# Reshaping a minibinder against yeast free methionine-R-sulfoxide reductase

The surface covered by this 88-residue minibinder combines an exposed β-strand edge with a neighbouring hydrophobic helix face, bordered by acidic side chains. It belongs to the GAF domain of free methionine-R-sulfoxide reductase from Saccharomyces cerevisiae. All structures and binding outcomes here were predicted computationally, not measured.

Target sequence: GVCGTAASTKETQIVPDVNKYPGHIACDGETKSEIVVPIISNDGKTLGVIDIDCLDYEGFDHVDKEFLEKLAKLINKSC

Starting binder: RRYYVPEAAIDEQGRRRVRMREVEEENDPDYRRFMPTLRRARRRRRENRERRMRLYMLDRNGNLRLVARLTIRFDDDSPEPEVEIEEV

Predicted complex (target, then binder):
């Protein structure tokens, strides 16, 4: 799914329409868009992901990516 | 007023978790990195006053395990959103 792809690729996944994403597993049938940001350690390992869904299409863009990547770095700092 | 930031933690079984740590001041450097994300969501979705964030951490088997949910609610009369936190 989207979370697994973010974890394995180590790249933020912006999904403007979850219904067009191959292999999307809907935890909530009302979700229309999603962003998943990997939490990457200083030595390059994936520690986890941040996942946010939205009830509107195209709910996320590169500005959301920028801020959420900073949040992921904050969480990594505590490790 | 209370201010919170997410941080990594280790549970009794040695598994990675995320918890919310209280910080004493709005000017705390970690809070300043966290708060713009919340404010960004408010400005973007006036009709959708609620956002749900999920944090997952990899376990020792390489599986992602949910460790926290945050529900962020916006109020037009308040400069800061209300944040509800459920640690898993």
């Amino acid at each position: 799914g989207v979370c697994g792809t973010a974890a394995s690729t180590k790249e933020t996944q912006i999904v403007p329409d979850v219904n067009k994403y191959p292999g999307h597993i809907a935890c909530d049938g009302e979700t229309k868009s999603e962003i998943v940001v990997p939490i990457i350690s200083n030595d390059g390992k994936t520690l986890g992901v941040i996942d946010i869904d939205c009830l509107d299409y195209e709910g996320f863009d590169h500005v959301d990516k920028e801020f959420l990547e900073k949040l992921a770095k904050l969480i990594n700092k505590s490790c | 007023r209370r201010y919170y930031v997410p941080e990594a933690a280790i549970d009794e079984q040695g598994r990675r978790r995320v918890r919310m740590r209280e910080v004493e001041e709005e000017n705390d450097p970690d809070y300043r990195r966290f708060m713009p994300t919340l404010r960004r969501a408010r400005r973007r979705r006036r009709e959708n006053r609620e956002r749900r964030m999920r944090l997952y951490m990899l376990d020792r088997n390489g599986n992602l395990r949910l460790v926290a949910r945050l529900t962020i609610r916006f109020d037009d009369d308040s400069p800061e959103p209300e944040v509800e936190i459920e640690e898993v």

Initially, the binder's third strand paired with target Leu47, Val49 and Asp51, while its helix lay across target Phe67, Leu71 and Leu74. Below, residues belong to the binder unless marked as the target's, and each mutant was built from and compared with the best design so far.

## 1. F34I, R51K and L64I

Phe34 in the helix touched target Leu71, Arg51 in the third strand grazed target Cys54, Gly59 and Phe60, and Leu64 in the fourth strand met target Cys3 and Val49. The calculation disfavored this mutant. No reliable pose emerged, so contacts cannot explain why.

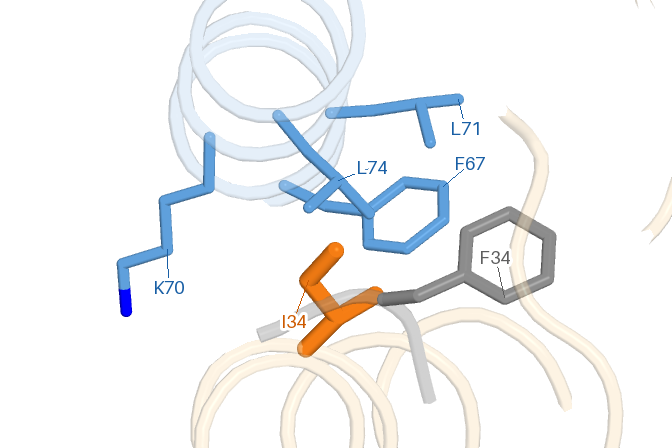
F34I near target Phe67, Lys70, Leu71 and Leu74, with the old side chain gray, the new one orange and target residues blue. These views use one predicted model apiece and draw its polar contacts as dashes; the text counts only contacts that most of the models share.

## 2. R40Q

Arg40, in the helix, rested against target Val63 and Phe67. Predicted affinity hardly moved, and arginine stayed. Gln40 only brushed target Val63, Glu66 and Lys70, but Leu38 and Ala41 reached target Phe67, perhaps compensating.

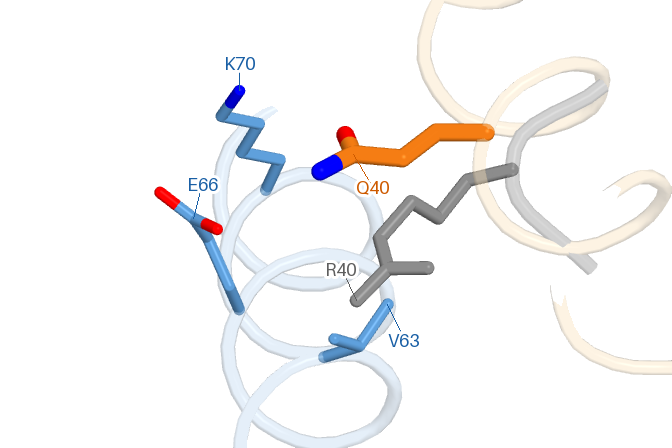
R40Q beside target Val63, Glu66 and Lys70.

## 3. Y56W and M57H

On the pairing strand, Tyr56 covered target Val49 and Asp51, and Met57 touched target Leu47. The predicted effect was neutral, and neither substitution was kept. Trp56 preserved the backbone pairing with target Val49 and hydrogen-bonded to target Asp51, while His57 bonded to the backbone of target Leu47. Backbone pairing may make these positions tolerant of different side chains.

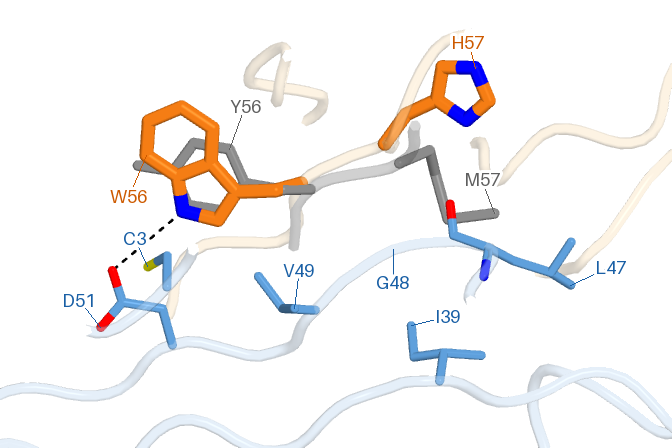
Y56W and M57H with target Leu47, Val49 and Asp51.

## 4. D30F and T37W

In the helix, Asp30 touched target Leu74 and formed a salt bridge with target Lys77. Thr37 lay against target Phe67 and hydrogen-bonded to its backbone. The modelled interface improved, making this the best design so far.

Phe30 gave up the salt bridge and spread over target Leu71, Leu74 and Ile75. Trp37 reached target Ile52, Phe67 and Leu68 and hydrogen-bonded to target Asp64. Burying more hydrophobic surface probably helped, though this mutant did not separate the substitutions.

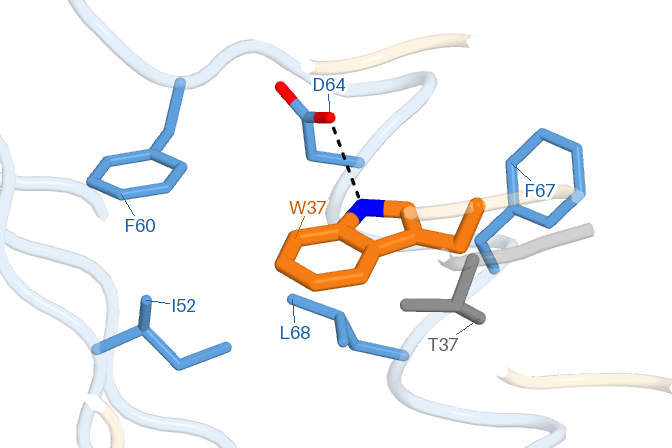
T37W among target Ile52, Asp64, Phe67 and Leu68.

## 5. P36A

Pro36, in the helix, now had no persistent target contact. Alanine was predicted to improve binding slightly and was carried forward. Ala36 merely grazed target Phe67, so the benefit may be internal: unlike proline, alanine has the backbone NH that a regular helix uses for hydrogen bonding.

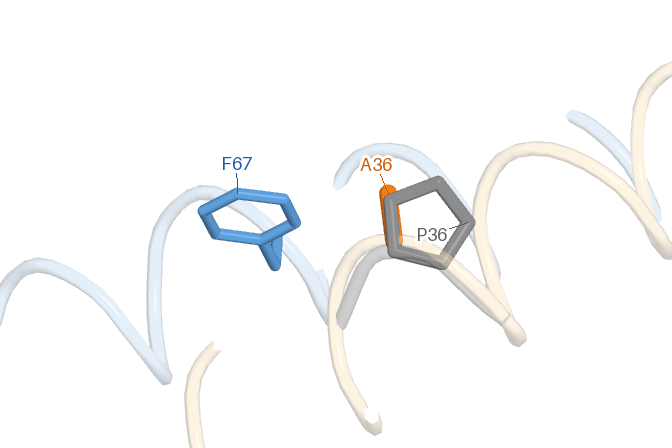
P36A next to target Phe67.

## 6. W37T

This reversion removed the indole that contacted target Ile52, Asp64, Phe67 and Leu68. The calculation showed no real preference, so Trp37 remained. Thr37 touched target Phe67 and Leu71, and Ala41 also met target Phe67. The large ring was apparently dispensable here.

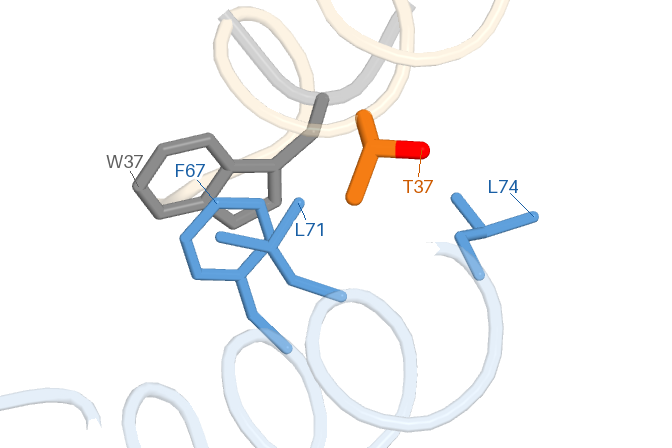
W37T with target Phe67, Leu71 and Leu74.

## 7. F30D, A41L and R46S

Phe30 covered target Leu71, Leu74 and Ile75, Ala41 in the helix had no lasting partner, and Arg46 in the following loop bonded to the backbone of target Glu58. Predicted affinity held level, and the mutant was set aside.

Asp30 kept target Leu74 and regained the bridge to target Lys77, Leu41 reached target Ile52, and Ser46 hydrogen-bonded to target Asp56. Gains and losses may have cancelled.

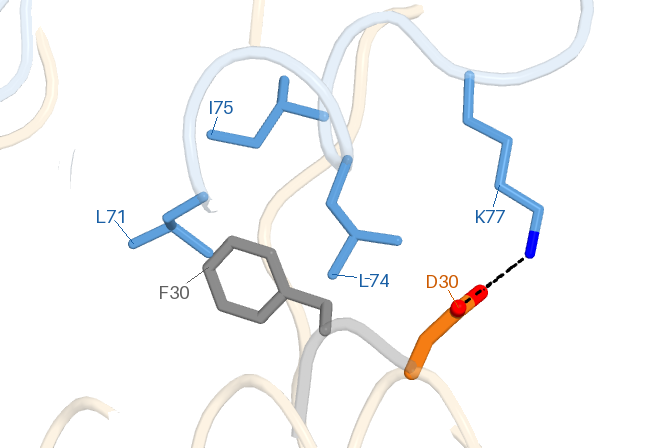
F30D near target Leu71, Leu74, Ile75 and Lys77.

## 8. F30D

Here Phe30, lying on target Leu71, Leu74 and Ile75, was replaced alone. Predicted affinity fell. Asp30 retained only target Leu74, with no salt bridge. Lost hydrophobic coverage is the likely cost, which suggests that A41L, R46S or both had offset it in mutant 7.

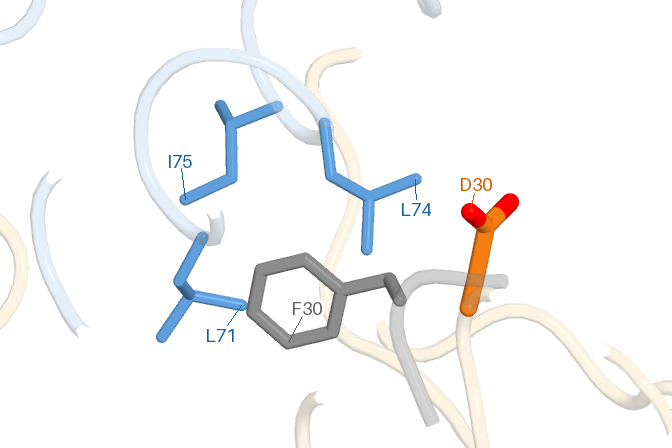
F30D against target Leu71, Leu74 and Ile75.

## 9. R33L and W37T

Arg33 in the helix touched target Lys70, Leu71 and Leu74, bringing its positive charge near the lysine's. Trp37 contacted target Ile52, Asp64, Phe67 and Leu68. The modelled interface was about as good as before, and nothing was adopted.

Leu33 met target Phe67, Lys70 and Leu74, while Thr37 touched target Phe67 and Leu68. Removing the like-charge pairing brought no evident net gain in this setting.

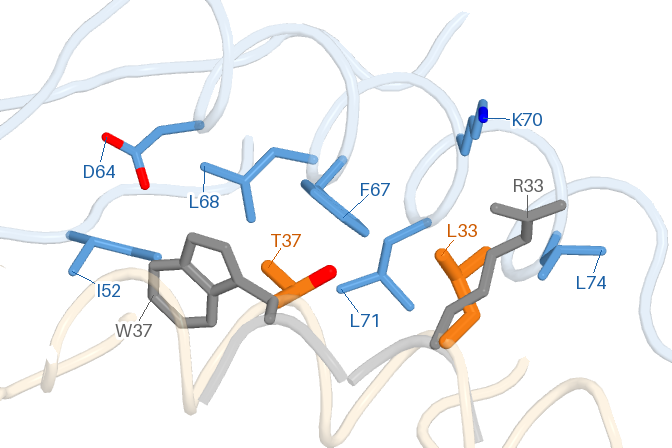
R33L and W37T with target Ile52, Phe67, Leu68, Lys70 and Leu74.

## 10. F34D and R52K

Phe34 sat on target Leu71. Arg52, in the third strand, formed a salt bridge with target Asp28 and paired with the backbone of target Asp53. These substitutions were predicted to impair binding.

Lys52 preserved both interactions, whereas Asp34 lost target Leu71 and only skimmed target Phe67. Trading an aromatic ring for a charge beside hydrophobic surface is a plausible cause, though neither substitution was tested alone.

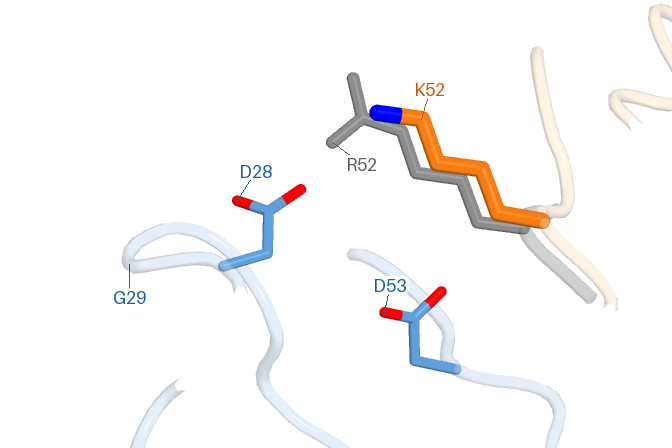
R52K beside target Asp28, Gly29 and Asp53.

## 11. R16S, R33D and R44N

Arg16 in the second strand bridged to target Asp43 and touched target Leu47. Arg33 lay along target Lys70, Leu71 and Leu74, and Arg44 in the loop bridged to target Asp64. The predicted effect was negligible, so the arginines stayed.

Ser16 scarcely reached target Leu47, Asp33 kept only target Leu74, and Asn44 had no stable contact. The lost salt bridges may have been worth little, as is common near solvent, or relief of repulsion from target Lys70 may have balanced them.

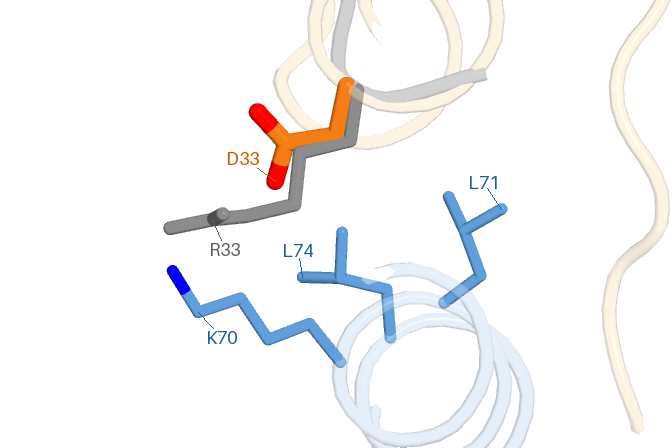
R33D near target Lys70, Leu71 and Leu74.

## 12. W37T, R46S and N48S

Trp37 contacted target Ile52, Asp64, Phe67 and Leu68. In the loop, Arg46 bonded to the backbone of target Glu58 and Asn48 touched target Leu55. Favored by the calculation, this became the best design so far.

Thr37 settled on target Leu71 and Leu74, Ser46 grazed target Asp56, and Ser48 had no consistent partner. These contacts do not explain the gain. Since W37T alone had been neutral, the serines may have helped, possibly by changing the loop's conformation.

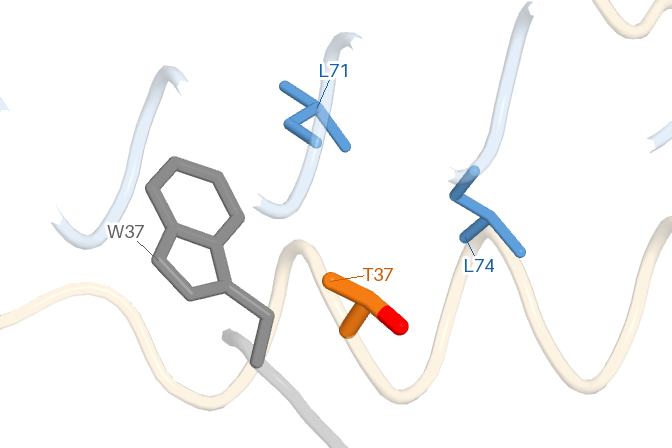
W37T beside target Leu71 and Leu74.

## 13. S46L, M53V and L64I

Ser46 brushed target Asp56, Met53 on the pairing strand lay against target Ile50 and Ile52, and Leu64 touched target Cys3 and Val49. The modelled interface deteriorated sharply.

Leu46 contacted target Cys54, Asp56 and Gly59, but Val53 lost target Ile50 and Ile64 lost target Val49. The β-branched replacements may fit the target's strand poorly, although no substitution can be blamed individually.

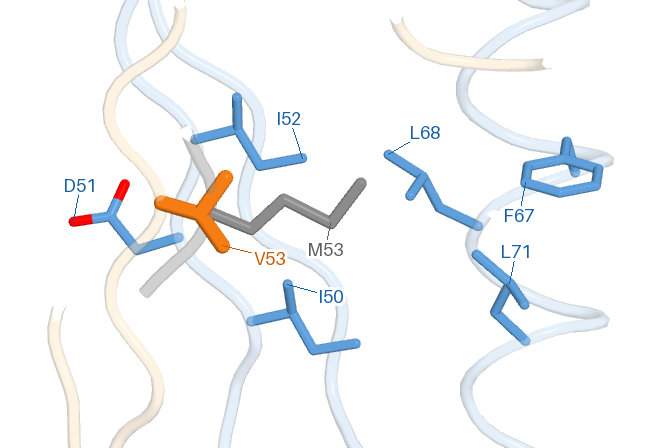
M53V among target Ile50, Ile52, Phe67 and Leu71.

## 14. F30D, R33L and A41L

By now Phe30 touched target Leu74 and Ser78, Arg33 met target Leu74, and Ala41 rested on target Phe67. Predicted affinity rose greatly, and all three substitutions were kept.

The pose shifted. Asp30 touched target Leu74 and bridged to target Lys77, Leu33 lay against target Lys70 and Leu74, and Leu41 reached target Ile52. Thr37 also regained target Phe67. The leucines plausibly seated the helix in a way that suited aspartate at position 30. Each substitution had appeared earlier without a gain, so the benefit seems to depend on their combination and background.

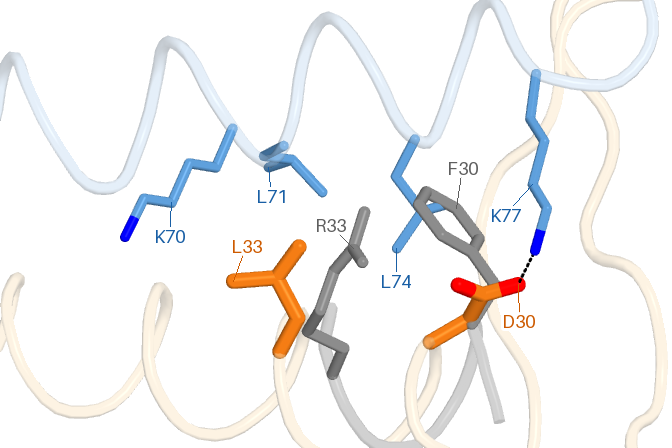
F30D and R33L with target Lys70, Leu71, Leu74 and Lys77.

## 15. R40Q

Arg40 leaned on target Val63 and Phe67. Glutamine again left predicted binding essentially unchanged and was not retained. Gln40 touched target Val63, Asp64 and Phe67, suggesting that this position does not require a charge.

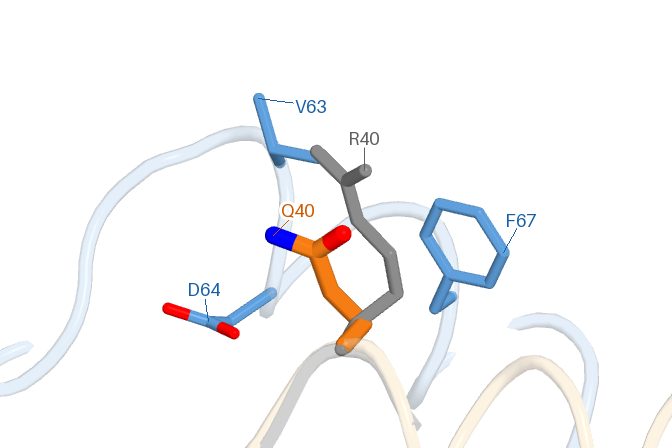
R40Q beside target Val63, Asp64 and Phe67.

## What this target wants from a binder

Mutant 14 was the best overall, with predicted binding far better than the start's. It carried R33L, P36A, A41L, R46S and N48S, while positions 30 and 37 had returned to their starting residues.

Final binder: RRYYVPEAAIDEQGRRRVRMREVEEENDPDYRLFMATLRRLRRRRSESRERRMRLYMLDRNGNLRLVARLTIRFDDDSPEPEVEIEEV

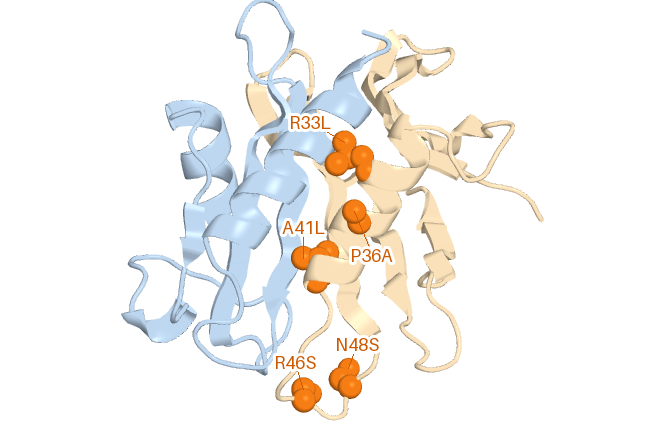
The final complex, with the target pale blue, the binder pale orange and side chains that differ from the start as orange spheres.

The predictions favor a paired strand beside a largely hydrophobic helix face. In the confidently modelled final complex, the backbones of Arg54, Tyr56 and Leu58 paired with target Asp51, Val49 and Leu47. Nearby, the preferred side chains were a long, flexible Met53 against target Ile50, Ile52 and Leu71, and Leu64 against target Cys3 and Val49.

Along the helix, the calculations favor aromatic Phe34 on target Leu71, Leu33 by target Lys70 and Leu74, and Leu41 reaching target Ile52. Threonine suffices at 37, and either arginine or glutamine at 40. Position 30 depends on context: phenylalanine was preferred in a direct comparison, but aspartate facing target Lys77 suited the design with both helix leucines and the loop serines.

The predictions argue mildly against proline at 36. They also caution against aspartate or isoleucine at 34 and β-branched residues at 53 and 64, although those were tested only alongside other substitutions.